Target, alkaline shock protein 23: MTINQKTPYGGIAISMEAIASVAGGAASECYGVVGLASKNSLRENINELLKKEDYIKGVYASESKKTGYEVDVYIIVAYGVKITEVVSEVQKKVKYVLEKTFQIPFNAVNVYVQDVKDTL

Starting minibinder: GPVRKMSPAERKRYGALLRYLQNARTFAKKNGKNTERLRRLDDEFDEAYQRGDADKAKAMTAEIRQAILDDTGDEYAKLVFIDQ

Modelled complex:
Amino acid sequence: MTINQKTPYGGIAISMEAIASVAGGAASECYGVVGLASKNSLRENINELLKKEDYIKGVYASESKKTGYEVDVYIIVAYGVKITEVVSEVQKKVKYVLEKTFQIPFNAVNVYVQDVKDTL
Amino acid sequence: GPVRKMSPAERKRYGALLRYLQNARTFAKKNGKNTERLRRLDDEFDEAYQRGDADKAKAMTAEIRQAILDDTGDEYAKLVFIDQ
């Protein structure tokens, strides 16, 4: 998927790979996140239910129905951290970094927990 | 504190349920559904899971499964609960 946006300097094509790289980096920096999922059965089932075609490095981006865009992020969390707090922090960090980086609105950052690992 | 801690098998089972609950909350919110019950259950179950409280986790299981079904619809619940 490519997001096309006009700016005062002309048109910009923002690739799914660029969005995934930035979102993945931001999510990975959050406390309690031990990685992004590359594949599993739960992610595959959710993607089929939502009819998503572009899943890269645990991230899927799509155009919002109104304005802006949204991303789905699939994370692996450490055992021993409060998952609800980790999810909230990932949502905030990813939204902030994406909007700062690409200067377009990301209306939603939807975080799914793929796995919990016994790493703490 | 509690006398009994979660076994490895219980940790795997309740860890899966916790993931399903958190993901149901995310799915419901994305689809504009009321998420208050799922949020409350998510917070409470997460805390019980993290402290290894097997008795509390067991006691919450039926309510959690029903809330996921009610608040996200049958299609999502079936996909999440493909193994019991």

Every structure and every change in binding described here is a computed prediction, not a measurement.

## Mutant 1: F27R

What happens when Phe27, in the binder's first helix, becomes arginine?

Result: Predicted binding is greatly reduced. Phe27 only grazes target Tyr112, yet with arginine there the binder can no longer be placed reliably on the target. So light a contact does not explain the loss, though the ring may help support the binder's own structure.

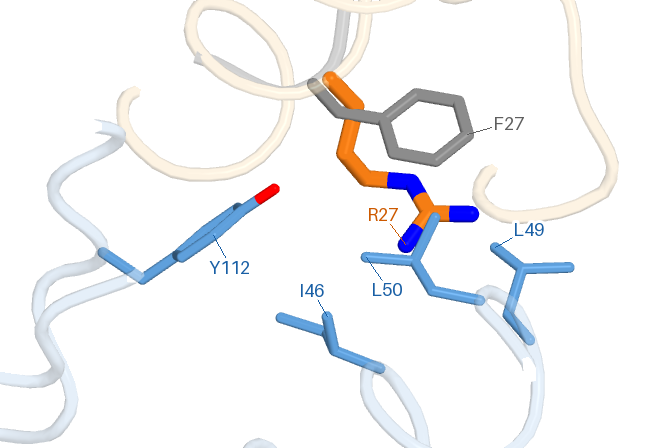
F27R overlaid on the earlier pose, with the old side chain gray, the new one orange, and target Ile46, Leu49, Leu50 and Tyr112 blue. In every panel, a dashed line is a polar contact in that particular model; a bond that most other predictions lack is treated as absent in the text.

## Mutant 2: D42L

Asp42, in the binder's second helix, is negatively charged. How does a nonpolar leucine compare?

Result: D42L ranks higher and becomes the running best. Either side chain rests against target Thr84, while elsewhere binder Asn23 loses its packing against target Val113. Leucine plausibly suits the threonine's methyl group better and avoids the cost of partly burying a charge.

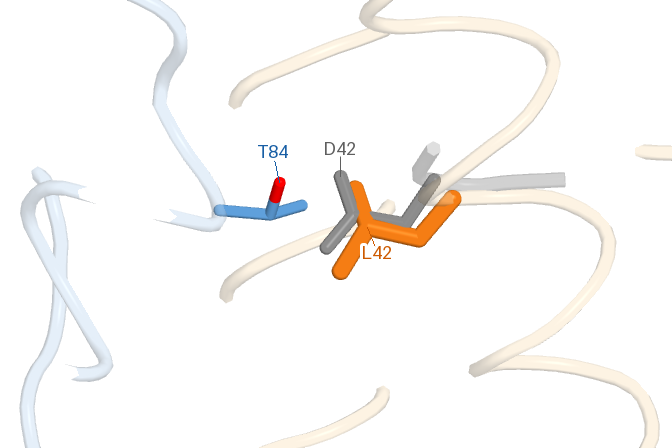
D42L beside target Thr84.

## Mutant 3: T26K

What does a long, positive lysine do in place of Thr26 in the binder's first helix?

Result: The mutation is predicted to impair binding severely. Thr26 lies against target Asn110, Val111 and Tyr112 and hydrogen-bonds to the Val111 backbone, whereas the mutant has no dependable bound arrangement. Lysine is probably too long for a site so close to the target's strand.

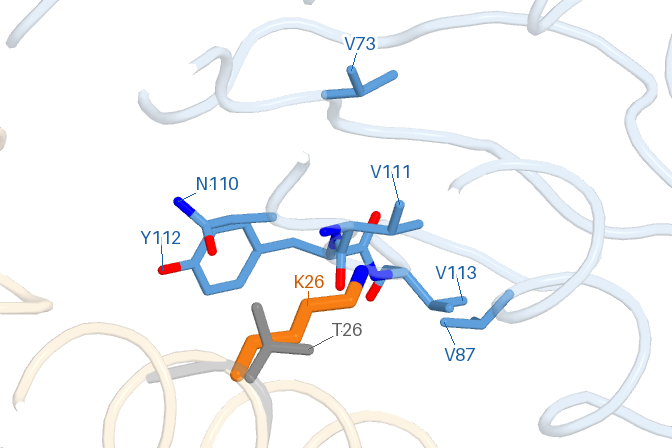
T26K overlaid on the earlier pose, near target Asn110, Val111, Tyr112 and Val113.

## Mutant 4: R19V

Arg19 also sits in the binder's first helix. What follows from shortening it to valine?

Result: Predicted binding is greatly improved, and R19V joins D42L in the running best. Arginine lay against target Val113, Asp115 and Val116; valine keeps Val113 and Asp115. The arginine made no salt bridge despite the nearby aspartate, so a compact nonpolar group may cover this patch without the cost of confining a flexible, charged chain.

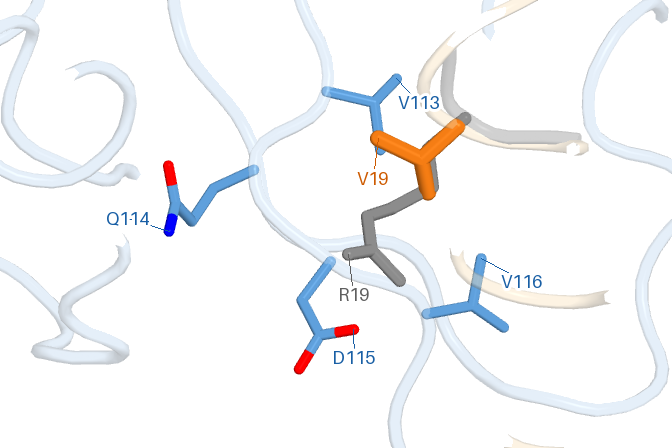
R19V with target Val113, Gln114, Asp115 and Val116.

## Mutant 5: N23L

Leucine is close to asparagine in shape. How does it fare at position 23 of the binder's first helix?

Result: N23L ranks far lower than the running best. Asn23 leans on target Tyr112 and hydrogen-bonds to the backbone of target Val113, and with leucine the binder's placement becomes uncertain. Leucine has no amide, so it would likely leave that backbone group without a partner.

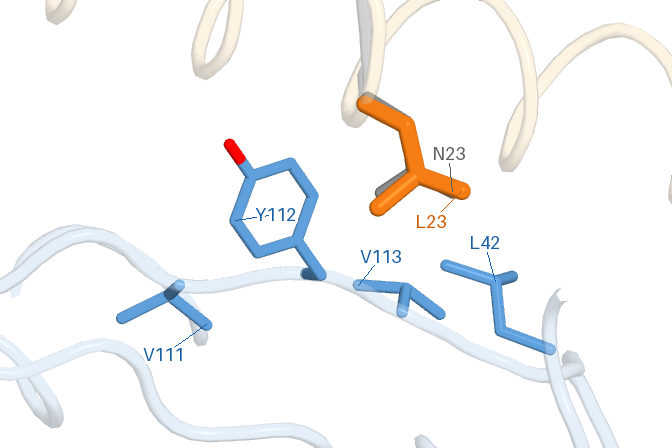
N23L overlaid on the earlier pose, near target Leu42, Val111, Tyr112 and Val113.

## Mutant 6: F27K

What if the binder's Phe27 becomes lysine?

Result: The predicted effect is negative. Like the ring it replaces, lysine only brushes target Tyr112, and binder Asp43 gains packing against target Thr84. These contacts do not account for the drop. Together with F27R, it suggests that this position prefers a hydrophobic ring to a positive charge.

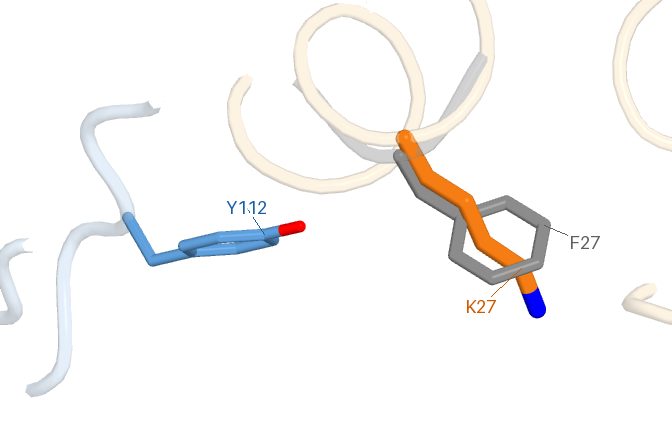
F27K beside target Tyr112.

## Mutant 7: N23S

Serine is polar like asparagine, but shorter. What does it do in place of binder Asn23?

Result: N23S is expected to hurt binding badly. Serine keeps the hydrogen bond to the target's Val113 backbone but loses the packing against Tyr112. New contacts from binder Val19 to target Gln114, and from the backbone of binder Gln50 to target Tyr79, do not compensate. The hydrogen bond alone seems insufficient here.

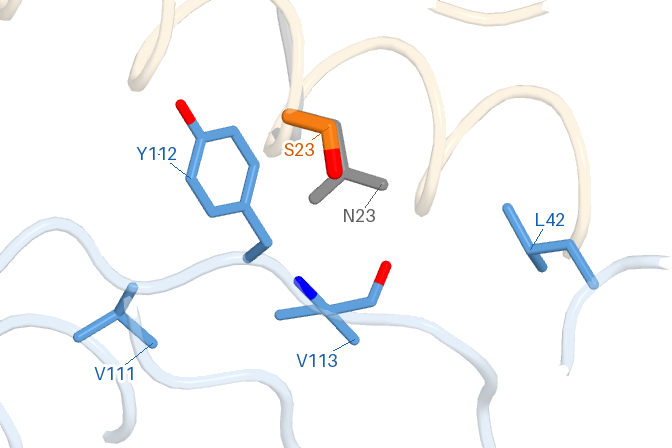
N23S with target Leu42, Val111, Tyr112 and Val113.

## Mutant 8: L42S

The running best has leucine at position 42 of its second helix. How does serine compare?

Result: Predicted binding is sharply reduced. Leucine rests against target Thr84, which serine hardly reaches. Binder Asp46 shifts its packing from target Ile83 to Thr84 and gains a hydrogen bond there, while binder Asp43 loses its own. Binder Val19 also parts from target Asp115. With leucine ahead of both aspartate and serine, nonpolar bulk appears to be what this site rewards.

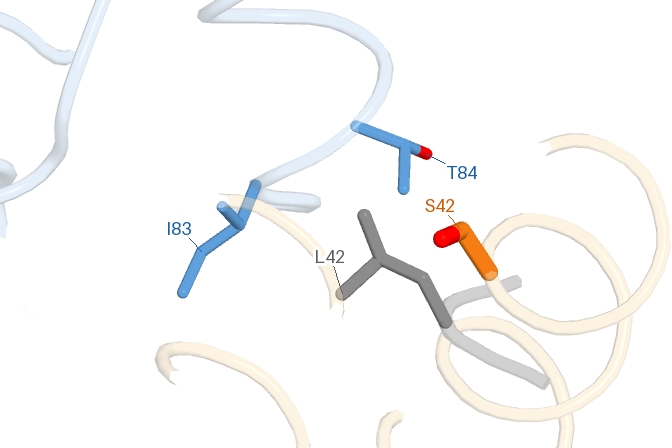
L42S with target Ile83 and Thr84.

## Mutant 9: L18F

What comes of exchanging Leu18, in the binder's first helix, for an aromatic phenylalanine?

Result: L18F is predicted to improve binding and is carried forward with D42L and R19V. The ring sits against target Ile83, as leucine did. Binder Gln22 moves from target Ile83 to Val113, and binder Asp46 adds packing and a hydrogen bond with target Thr84. The broader side chain may cover the hydrophobic isoleucine more fully while settling its neighbours.

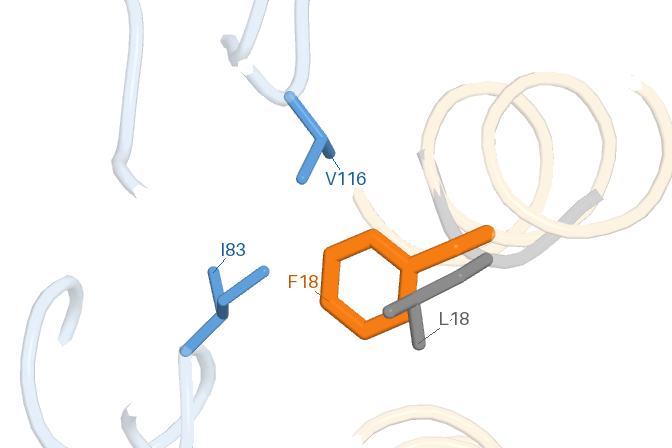
L18F with target Ile83 and Val116.

## Mutant 10: F18Y

Tyrosine adds a hydroxyl to the ring of binder Phe18. What is its effect?

Result: The mutant ranks far lower. Tyrosine stays against target Ile83 and even hydrogen-bonds to its backbone, and binder Gln22 returns to Ile83. However, binder Asp46 loses its hydrogen bonds to target Thr84, and binder Gln50 its packing against target Val81. The new bond seems to come at the expense of a more valuable network next door.

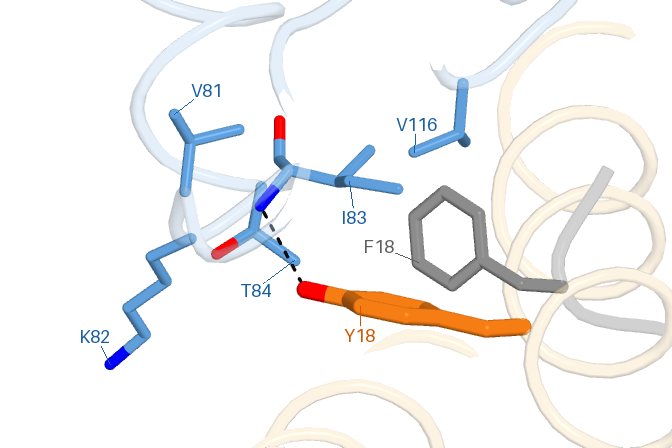
F18Y with target Val81, Lys82, Ile83, Thr84 and Val116.

## Mutant 11: F18R

How does the design respond when binder Phe18 becomes arginine?

Result: The predicted effect is strongly negative. Arginine still contacts target Ile83, binder Gln22 gains contacts with target Ile83 and Val111, and binder Asp43 settles against target Thr84. Yet binder Asp46 loses its packing and hydrogen bonds with Thr84. As with tyrosine, a polar group at position 18 may disturb that aspartate's hold.

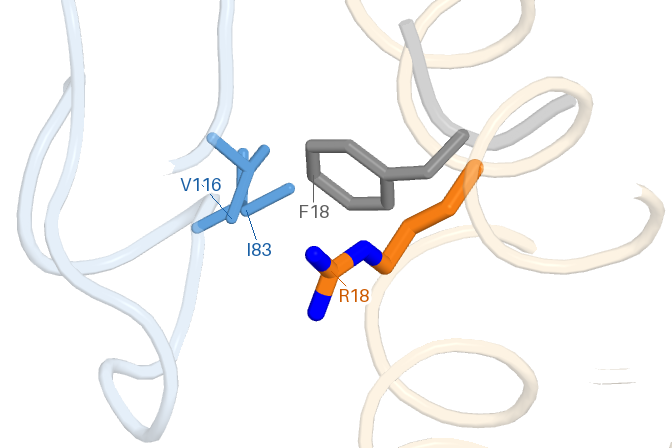
F18R with target Ile83 and Val116.

## Mutant 12: I82A

Ile82 lies in a loop near the binder's C-terminus. What does trimming it to alanine do?

Result: Predicted binding is essentially unchanged, and the running best keeps isoleucine. Neither side chain makes lasting contact with the target, which is probably why the size difference matters so little.

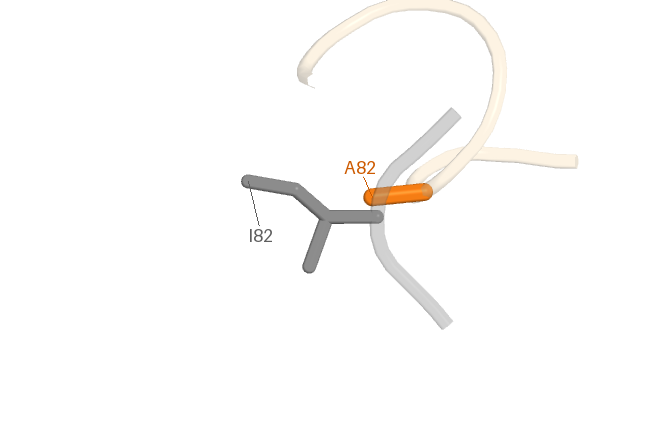
I82A, with no target residue near enough to be drawn.

## Mutant 13: N23F

What happens with an aromatic phenylalanine in place of binder Asn23?

Result: N23F is predicted to impair binding greatly. Asparagine touches target Tyr112 and bonds to the Val113 backbone, but no trustworthy complex emerges for the mutant. Although a ring could in principle stack on tyrosine, it cannot supply that hydrogen bond and may be too large for the space.

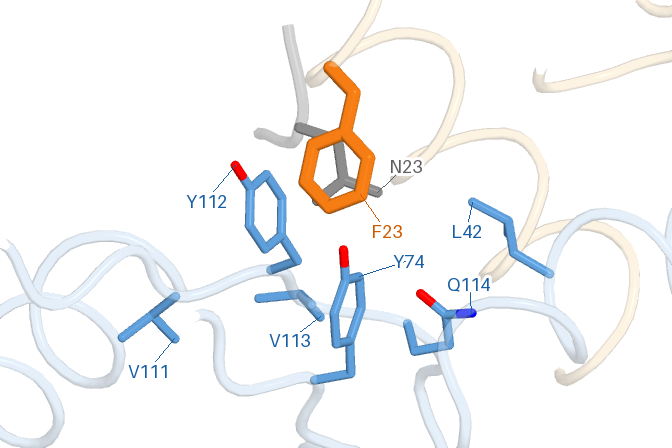
N23F with target residues including Tyr74, Tyr112, Val113 and Gln114.

## Mutant 14: N23I

How does the compact, branched isoleucine fare as a replacement for binder Asn23?

Result: It ranks far below the running best. The binder's position on the target is left unresolved, with nothing definite replacing the contacts to target Tyr112 and Val113. The substitutions here suggest that asparagine combines a hydrogen-bonding group, which the nonpolar residues lack, with a reach that serine lacks.

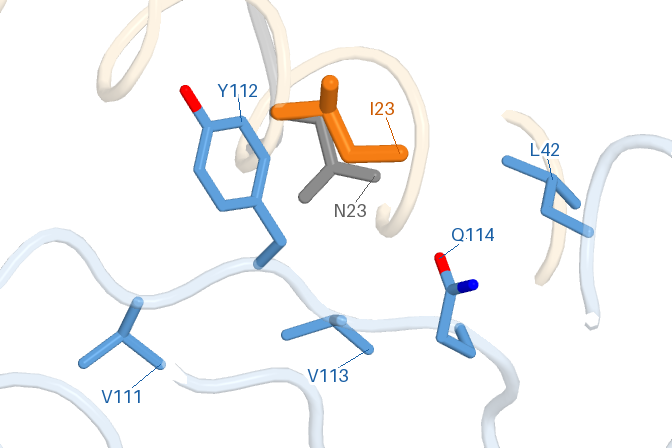
N23I overlaid on the earlier pose, near target Val111, Tyr112, Val113 and Gln114.

## Mutant 15: K30W

Lys30 sits further along the binder's first helix. What does tryptophan do there?

Result: Predicted binding is much reduced. Lysine forms a salt bridge with target Asp72 and lies against Asn110. Tryptophan keeps Asn110 and adds target Ala108, but gives up the salt bridge. Binder Thr26 also loses packing against target Val111, and binder Asp43 its hydrogen bond to target Thr84. The charge pair appears to be worth more than added nonpolar surface.

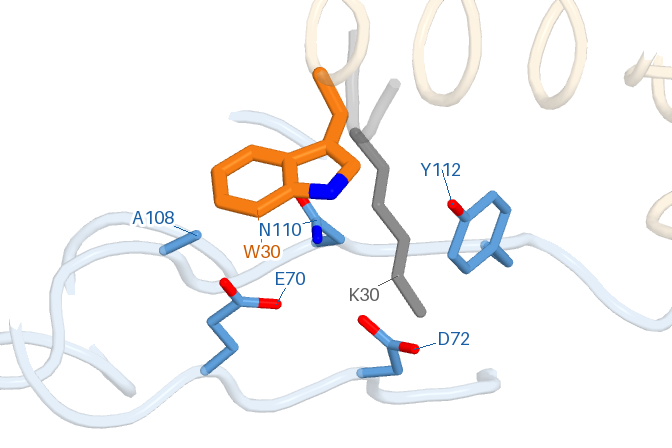
K30W with target Glu70, Asp72, Ala108, Asn110 and Tyr112.

## Mutant 16: Q22F

What if Gln22, in the binder's first helix, becomes phenylalanine?

Result: Q22F ranks about level with the running best and is not carried forward. Glutamine contacts target Val87 and Val113, and the ring keeps these while adding Val111. Binder Phe18 also reaches target Val116, but binder Asp43 loses its hydrogen bond to target Thr84. This valine-lined patch seems to accept a ring, with gains and losses perhaps cancelling.

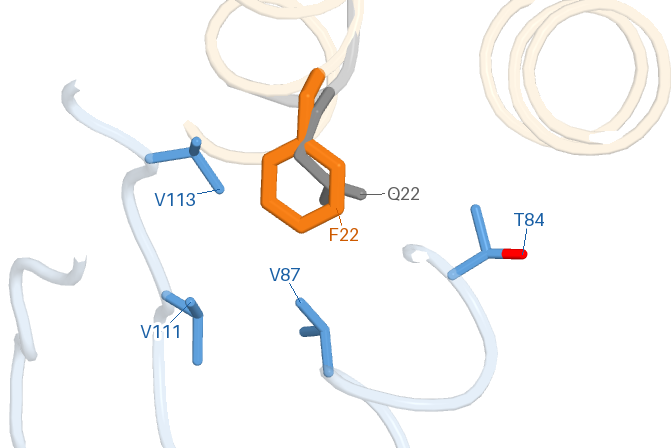
Q22F with target Thr84, Val87, Val111 and Val113.

## Mutant 17: Q22R

How does arginine compare with glutamine at binder position 22?

Result: The mutation is expected to hurt binding severely. Where glutamine nestles against target Val87 and Val113, arginine yields no reliable docking. Since neutral glutamine and phenylalanine are both tolerated, the likely problem is a charge pushed among hydrophobic side chains.

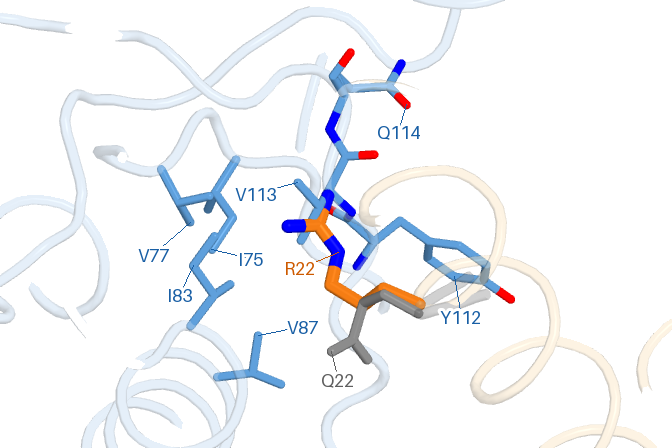
Q22R overlaid on the earlier pose, near target Ile75, Val77, Ile83, Val87 and Val113.

## The overall best design

The best design carries L18F, R19V and D42L. It ranks far higher than the starting binder, and its interface is predicted with confidence.

Its sequence: GPVRKMSPAERKRYGALFVYLQNARTFAKKNGKNTERLRRLLDEFDEAYQRGDADKAKAMTAEIRQAILDDTGDEYAKLVFIDQ

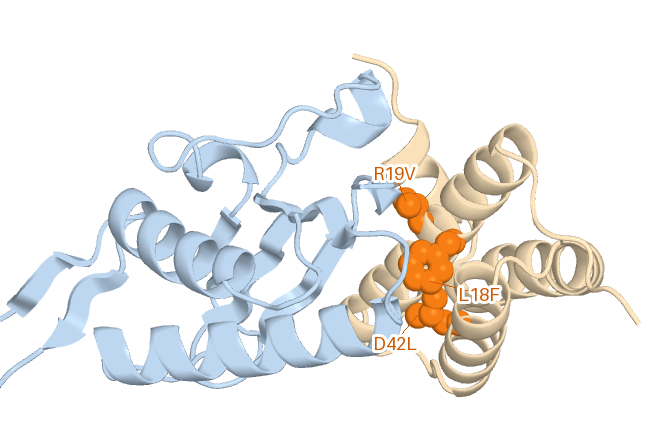
The whole final complex, with the target pale blue, the binder pale orange, and the side chains changed by L18F, R19V and D42L as orange spheres.

## What this target wants from a binder

The predictions favor well-sized nonpolar side chains at binder positions 18, 19 and 42: phenylalanine against target Ile83, valine against target Val113 and Leu42, and leucine against target Thr84. Binder position 22 does best uncharged, as glutamine or phenylalanine, and Phe27 is worth keeping despite its slight contact.

They also favor precisely placed polar groups. In the binder's first helix, Asn23 and Thr26 hydrogen-bond to the target's strand backbone at Val113 and Val111, and Lys30 pairs with target Asp72. In the second, binder Asp43, Asp46, Tyr49 and Gln50 hold the target's stretch from Tyr79 to Thr84. These second-helix residues are not tested by mutation, nor is binder Arg11, which pairs with target Asp118.

The changes to avoid in the binder, according to the predictions, are positive charge at 18, 19, 22, 26 or 27, tyrosine at 18, small polar residues at 42, tryptophan in place of Lys30, and any replacement of Asn23 that gives up either its hydrogen bond or its packing.